# Fitting a minibinder to the sigma factor YlaC

The binder covers a largely helical surface of the RNA polymerase sigma factor YlaC from Planctomycetota, where hydrophobic patches lie among charged side chains and short loops. It has 94 residues and meets the target through its first helix, its fourth helix and nearby loops.

Target sequence, possibly a single domain of the protein: MFIQFASEQVDRQSAPSPDPTQSLISSEERQHLQREIAALPPREQEVLVLRLQQGLSYKQIAEVMDLSVSHVGVLIHQAVTRLKQCVVDT

Starting binder: SDRRLSEARRRGLLEALEYHGRQFVEDYRALAAERGGTDTAAVEREVARILREARRARTPRAFKRRAEELAALMKSRIPRDAALDLFLALVLRN

This is the structural model for those sequences.
């Protein structure tokens, strides 16, 4: 389902692309990553889904989450720091 | 052993690093604008330089060196952005 079709019929900007990191790891590693993201606190989970899976910039994430650009950076740092400790030792 | 990367692996790694470089530049510009328009040109030139050197890398160790250099630059300018650190940990840990 593509919610933005009706209001954005003309694609005037570069579409976000997914972070290609996930295509470089095994399906088992991707599944583990997805499980660890799902276990994060809700705002950290949301920011990582937007950043890593939808490829949004800080500005775009700030608009979606109704936060400042600076606050998005703080959330991404917190989320990645927590996630990295969970997925490195597998 | 630091054997040469296959062309497919090299292309995929480079695509990911270029993505992170582009995302960093975009995010740095947005933060600079929020801080009153700090000049970003020197940082953008440094990102471009690192990516040019990464395009020349043919071994995992040579590529990882450039990825770590980019991560250090990003940390020096946006200390809170750790997305490339996750790439390093998942893809380039060996």
């Amino acid at each position: 389902m593509f919610i933005q079709f009706a209001s954005e019929q003309v694609d005037r900007q570069s579409a976000p692309s997914p972070d290609p990191t996930q295509s470089l790891i095994s399906s088992e590693e991707r599944q583990h990553l997805q499980r660890e993201i799902a276990a994060l606190p809700p705002r950290e989970q949301e920011v990582l889904v937007l950043r890593l899976q939808q490829g949004l910039s800080y500005k775009q994430i700030a608009e979606v989450m109704d936060l400042s650009v600076s606050h998005v950076g703080v959330l991404i740092h917190q989320a990645v720091t927590r996630l990295k400790q969970c997925v490195v030792d597998t | 052993s630091d054997r040469r990367l296959s062309e497919a692996r090299r292309r995929g790694l480079l695509e990911a690093l270029e993505y992170h470089g582009r995302q960093f530049v975009e995010d740095y510009r947005a933060l600079a604008a929020e801080r009153g328009g700090t000049d970003t040109a020197a940082v953008e030139r440094e990102v471009a330089r690192i990516l040019r050197e990464a395009r020349r890398a043919r071994t995992p160790r040579a590529f990882k060196r450039r990825a770590e250099e980019l991560a250090a630059l990003m940390k020096s300018r946006i200390p809170r952005d750790a997305a490339l650190d996750l790439f390093l940990a998942l893809v380039l840990r060996n």

All structures and changes in binding described here come from computation, and none has been checked by experiment. Each candidate is compared with the template, the best design up to that point.

## 1. Ala16Met+Gln23Phe

What happens when two positions on the first helix become large and hydrophobic? The candidate ranks far lower and is set aside. In the template, Ala16 rests against target Pro20, while Gln23 lies along target Arg51 and hydrogen-bonds to the backbone of target Gly55 and Leu56. The candidate cannot be placed reliably on the target. Crowding is plausible at either site, but neither mutation can be singled out.

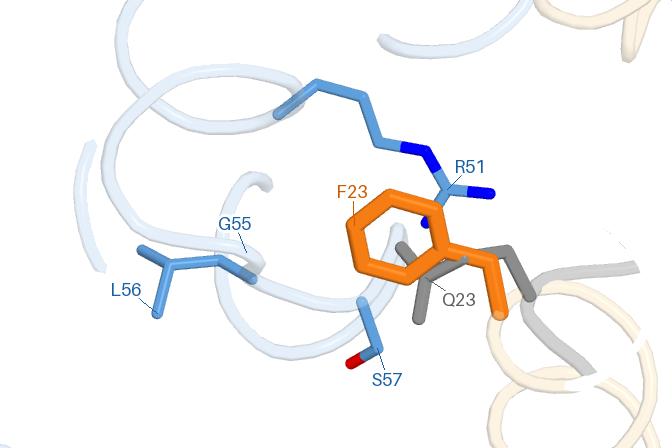
Gln23Phe near target Arg51, Gly55, Leu56 and Ser57, with the old side chain in gray, the new one in orange and target residues in blue. The close-ups each come from a single predicted structure, whose polar contacts are dashed; the description keeps to bonds found in a majority of the models.

## 2. Asp27Glu

Does it matter if an acid grows by one carbon? Asp27Glu is predicted to weaken binding sharply. The binder's Asp27 forms a salt bridge with target Arg51, lies against target Tyr58 and hydrogen-bonds to that tyrosine's backbone. With glutamate, no dependable binding mode emerges. The charge is unchanged, so the site probably demands a carboxylate at a particular distance from the helix.

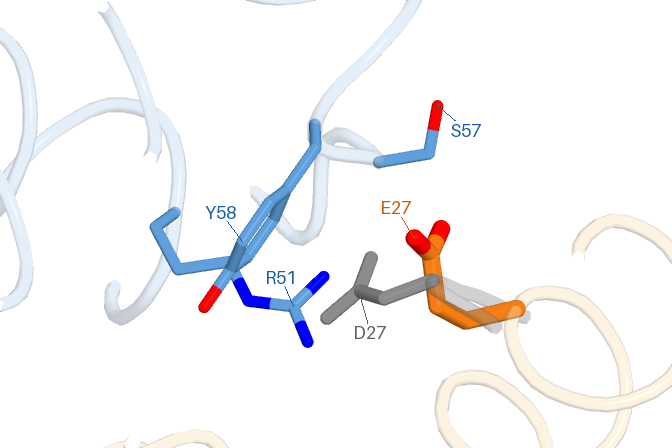
Asp27Glu beside target Arg51, Ser57 and Tyr58.

## 3. Gln23Met+Arg80Gln

How does the binder fare with methionine in the first helix and glutamine in a loop? This pair outperforms the template in silico and replaces it. Met23 gives up the glutamine's backbone hydrogen bonds but lies against target Arg51 and Ser57. Gln80 still touches target Gly73 and His77, though it loses the arginine's contact with target Val74 and the backbone hydrogen bonding to His77. The binder's Asp81 also loses its hydrogen bond to target Tyr58.

A flexible nonpolar chain may suit the aliphatic stem of Arg51, but the credit cannot be divided between the mutations.

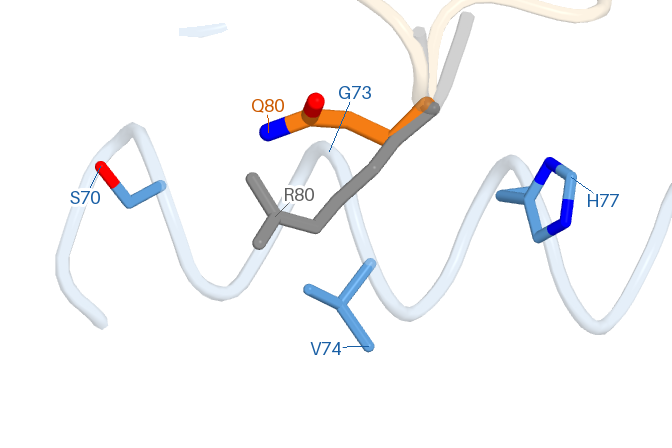
Arg80Gln near target Ser70, Gly73, Val74 and His77.

## 4. Gly12Arg

What follows when a helical glycine gains a long side chain? Gly12Arg is expected to enhance affinity, and it joins the template. Glycine only grazes target Leu24, whereas arginine lies against it and hydrogen-bonds to the backbone of target Ser23. Its stem and polar tip both find partners, which probably explains the gain, and arginine also favors helices more than glycine does.

Nearby, the binder's Tyr19 gains a hydrogen bond to the backbone of target Ser17, while its Arg9 and His20 lose theirs to target Leu24 and Thr21, respectively.

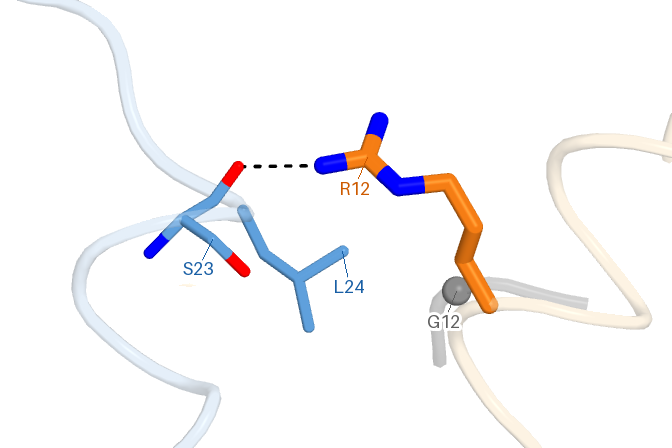
Gly12Arg beside target Ser23 and Leu24.

## 5. Glu26Arg

What does reversing a charge do? Glu26Arg is computed to be strongly unfavorable. The binder's Glu26 touches and hydrogen-bonds to target Ser57, and the arginine candidate has no trustworthy docked structure. A long cation may be unwelcome so near target Arg51 and Lys59.

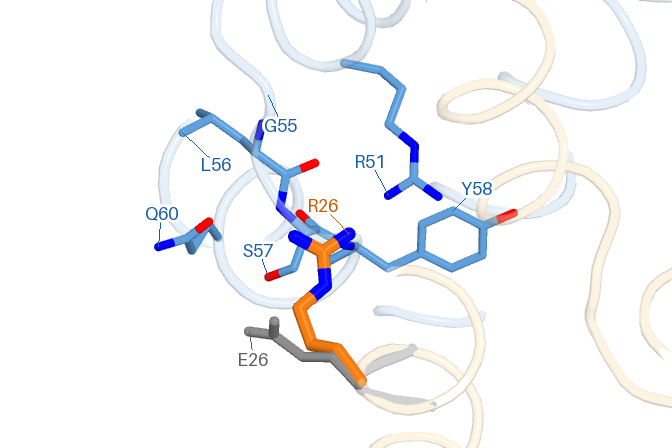
Glu26Arg laid onto the earlier design's pose, near target Arg51, Ser57, Tyr58 and Gln60.

## 6. Asp27His

Can a polar ring stand in for aspartate? The candidate ranks far below the template, and its position on the target is uncertain. Histidine is bulkier and lacks the negative charge that pairs Asp27 with target Arg51. Together with the glutamate result, this suggests that the site beside target Tyr58 needs a short acid.

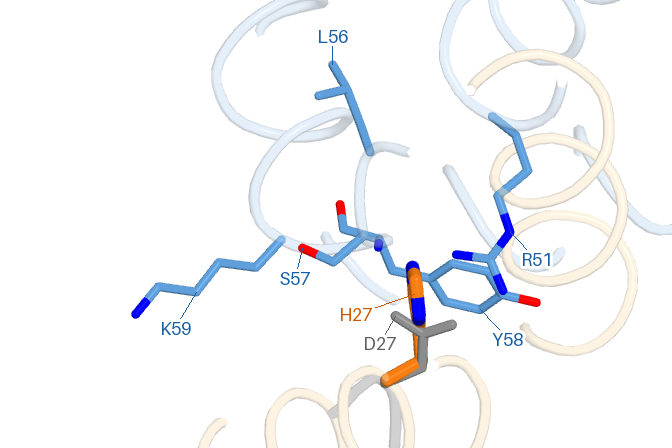
Asp27His laid onto the earlier design's pose, near target Arg51, Ser57, Tyr58 and Lys59.

## 7. Met23Asn

How does a short amide compare with methionine? Met23Asn is expected to reduce affinity greatly. Methionine lies against target Arg51 and Ser57, but asparagine only brushes Arg51. Contacts between binder His20 and target Asp19, and between binder Leu86 and target Val80, also disappear. Position 23 seems to need reach, which both methionine and the original glutamine have.

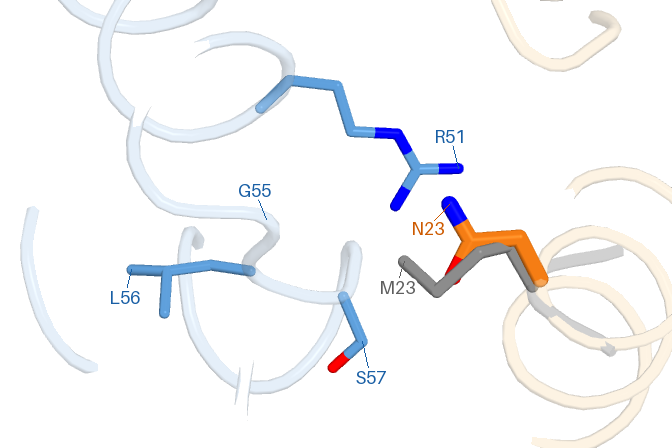
Met23Asn near target Arg51, Gly55, Leu56 and Ser57.

## 8. Ala30Thr

What if a small helical residue becomes branched? Ala30Thr underperforms in silico. Both residues touch target Val69, so threonine adds no new partner. Meanwhile, binder Leu31 loses contact with target Ser70, and binder His20 with target Asp19 and Pro20. Branching close to the backbone may nudge the helix out of its seat.

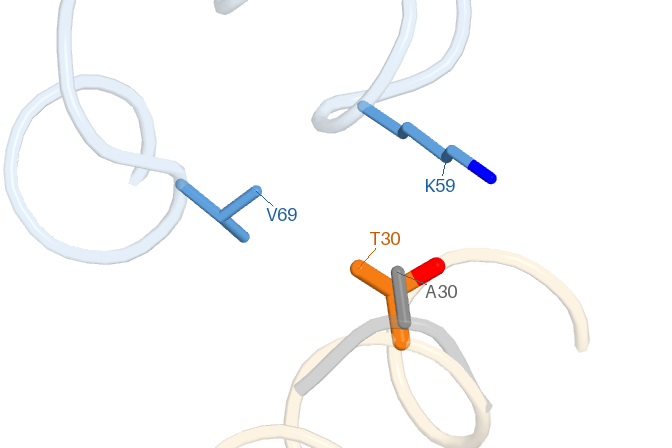
Ala30Thr beside target Lys59 and Val69.

## 9. Phe87Leu

Are aromatic and aliphatic side chains interchangeable on the fourth helix? Phe87Leu is computed to be highly unfavorable. The binder's Phe87 rests against target Leu24, while leucine meets target Thr21 instead. Other contacts shuffle: binder His20 gains a hydrogen bond to Thr21, but binder Tyr19 loses its bond to target Ser17 and binder Gln80 leaves target His77. The broad ring may help hold this region in register.

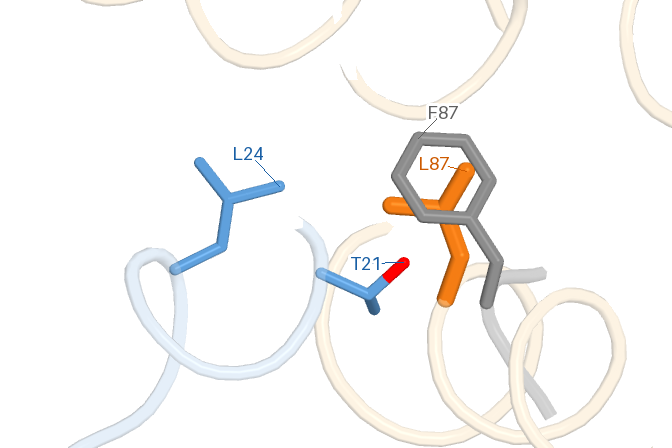
Phe87Leu beside target Thr21 and Leu24.

## 10. Ala30Ile+Gln80Glu

What comes of pairing a larger hydrophobe with a new acid? The pair ranks much lower, with no credible arrangement of the complex. In the template, Ala30 touches target Val69, and Gln80 touches target Gly73 and His77. Isoleucine is branched like threonine and may cause similar trouble, but the new charge could also contribute.

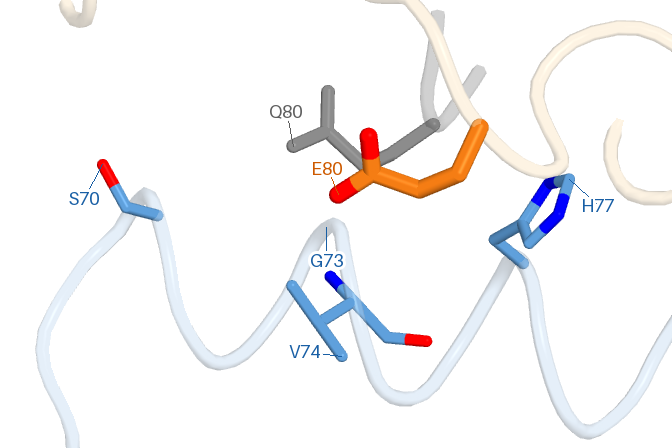
Gln80Glu laid onto the earlier design's pose, near target Ser70, Gly73, Val74 and His77.

## 11. Tyr19Asn

What happens when tyrosine gives way to a small polar residue? Tyr19Asn is predicted to weaken binding severely. The binder's Tyr19 spreads across target Ser17, Asp19 and Pro20 and hydrogen-bonds to the Ser17 backbone. The asparagine candidate cannot be positioned with confidence. Aromatic rings often sit well against proline, and a small amide probably cannot replace that surface.

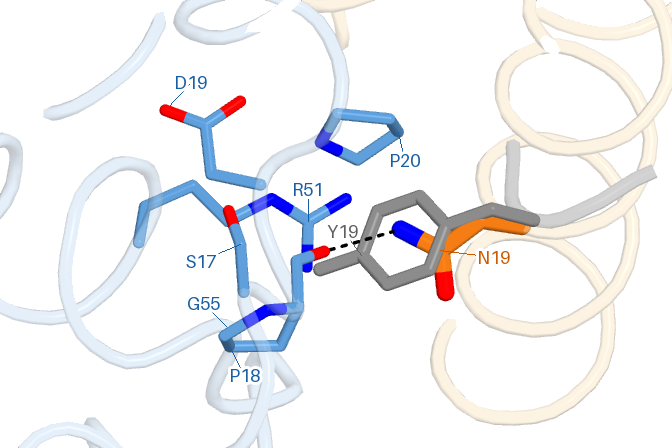
Tyr19Asn near target Ser17, Pro18, Asp19 and Pro20.

## 12. Phe87Tyr

What does a hydroxyl on the binder's Phe87 change? Phe87Tyr underperforms in silico, though less severely than the leucine. Tyrosine likewise trades target Leu24 for target Thr21, and binder Tyr19 again loses its hydrogen bond to target Ser17. Keeping a ring may limit the damage, but the hydroxyl makes no hydrogen bond with the target to repay its added bulk and polarity.

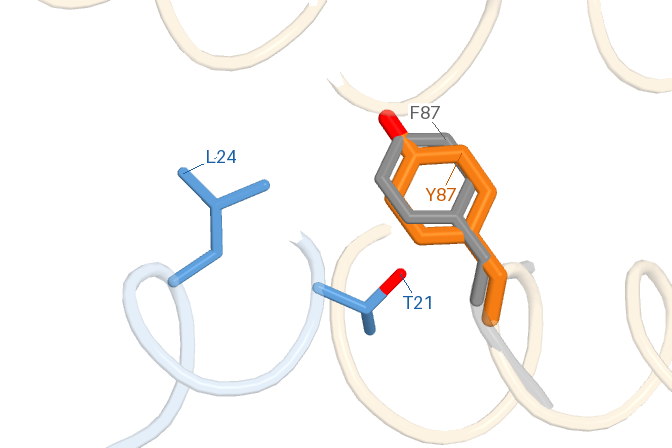
Phe87Tyr beside target Thr21 and Leu24.

## 13. Leu86Trp

How does the fourth helix respond to the largest side chain? Leu86Trp is expected to reduce affinity. Leucine sits against target Val80 and Leu83, whereas tryptophan leaves them for target Asp19, Thr21, Leu33 and Leu52. Binder Tyr19 loses its hydrogen bond to target Ser17, and binder His20 shifts from target Pro20 to Thr21. Touching more residues need not mean fitting better, and the large ring may displace its neighbors.

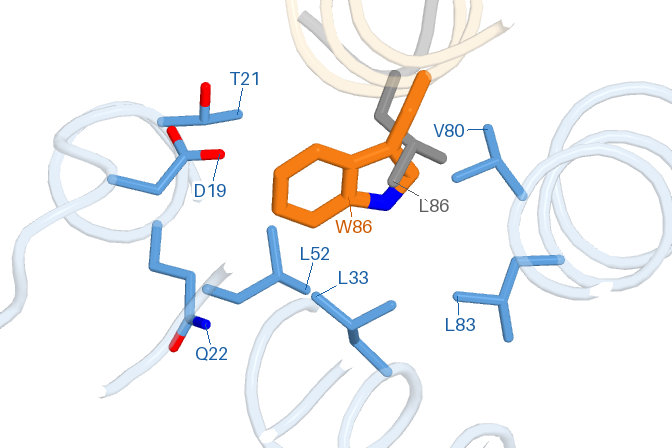
Leu86Trp among target Asp19, Thr21, Leu33, Leu52, Val80 and Leu83.

## 14. Glu26Leu

What if position 26 carries no charge? Glu26Leu ranks about level with the template, which is retained. Leucine keeps the contact with target Ser57 but cannot hydrogen-bond to it, and binder Tyr19 loses its bond to target Ser17. Neither the acid nor its hydrogen bond appears essential, so the arginine result more likely reflects positive charge or length.

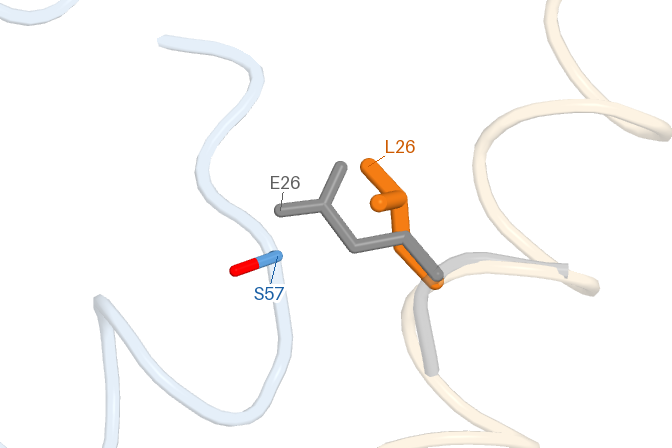
Glu26Leu beside target Ser57.

## 15. Ala82Gln

What does a longer, polar residue do in the loop before the fourth helix? Ala82Gln is predicted to strengthen binding, and this candidate becomes the template. Alanine rests against target Val80, while glutamine only skims target Tyr58, Ile76 and Val80. Binder Tyr19 and His20 lose their hydrogen bonds to target Ser17 and Asp19, and binder Asp85 loses a salt bridge with target Lys84. These contacts do not explain the gain.

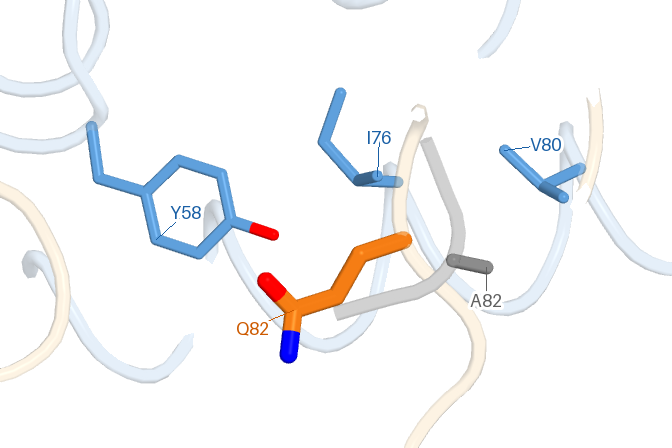
Ala82Gln near target Tyr58, Ile76 and Val80.

## 16. Tyr19Arg+His20Ala

What happens when neighboring rings are replaced together? The pair is computed to be very unfavorable, and no reliable complex results. In the template, Tyr19 covers target Asp19 and Pro20, while His20 has only glancing contact with target Asp19 and Thr21. Losing the tyrosine is the likelier cause, given the asparagine result, although His20Ala is never tested alone.

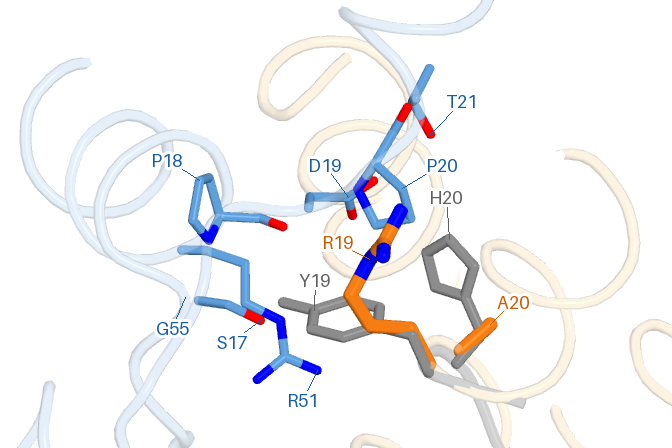
Tyr19Arg+His20Ala laid onto the earlier design's pose, near target Ser17, Pro18, Asp19, Pro20 and Thr21.

## 17. Gln80Phe+Asp81Tyr

How do aromatic residues fare in the loop? This candidate ranks lower. Phe80 touches target His77, as glutamine does. The template's Asp81 contacts target His77 and Val80, hydrogen-bonds to His77 through the backbone and to target Thr81, and forms a salt bridge with target Lys84. Tyr81 instead hydrogen-bonds to target Arg51 and lies against target Tyr58.

Binder Gln82 takes over contacts with His77, Val80 and Thr81, but not the salt bridge. That loss may matter, though the mutations cannot be separated.

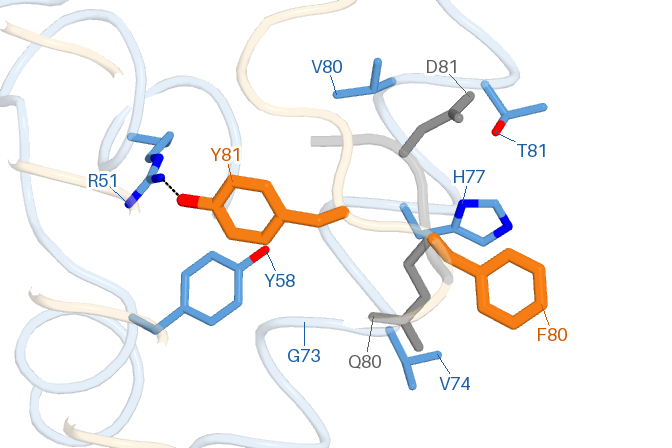
Gln80Phe+Asp81Tyr near target Arg51, Tyr58, His77, Val80 and Thr81.

## The resulting design

The best design is candidate 15, carrying Gly12Arg+Gln23Met+Arg80Gln+Ala82Gln. It ranks far higher than the starting binder, and its interface is predicted with confidence.

Final binder: SDRRLSEARRRRLLEALEYHGRMFVEDYRALAAERGGTDTAAVEREVARILREARRARTPRAFKRRAEELAALMKSRIPQDQALDLFLALVLRN

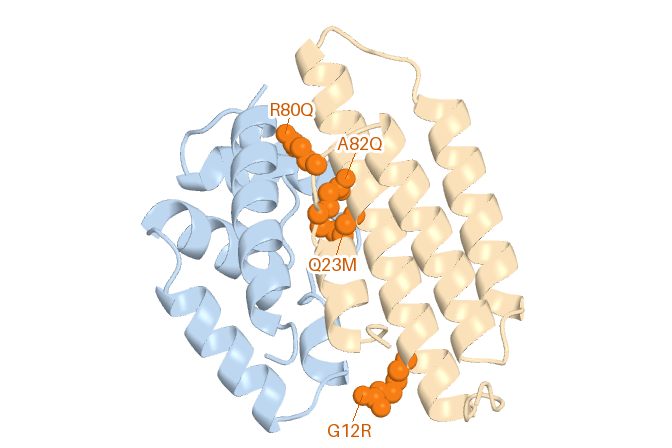
The whole final complex, with the target in pale blue, the binder in pale orange and side chains that differ from the start as orange spheres.

## What this target wants

On the binder's first helix, the predictions favor a short acid at 27 for target Arg51 and Tyr58, an aromatic ring at 19 over target Pro20, and a long, flexible side chain such as methionine at 23. They also favor arginine at 12, reaching target Ser23 and Leu24, and alanine at 30 against target Val69. Position 26 accepts glutamate or leucine.

In the loop, glutamine is favored at 82, while the evidence for Gln80 and Asp81 comes only from paired mutations. On the fourth helix, the preference is for leucine at 86 and phenylalanine at 87. Binder Leu31, Glu34, Leu90, Val91 and Arg93 also contribute to the modelled interface but are never varied.

The predictions argue against lengthening or replacing the acid at 27, shortening 19 or 23, putting arginine at 26, branching at 30, enlarging 86 to tryptophan, and swapping Phe87 for leucine or tyrosine.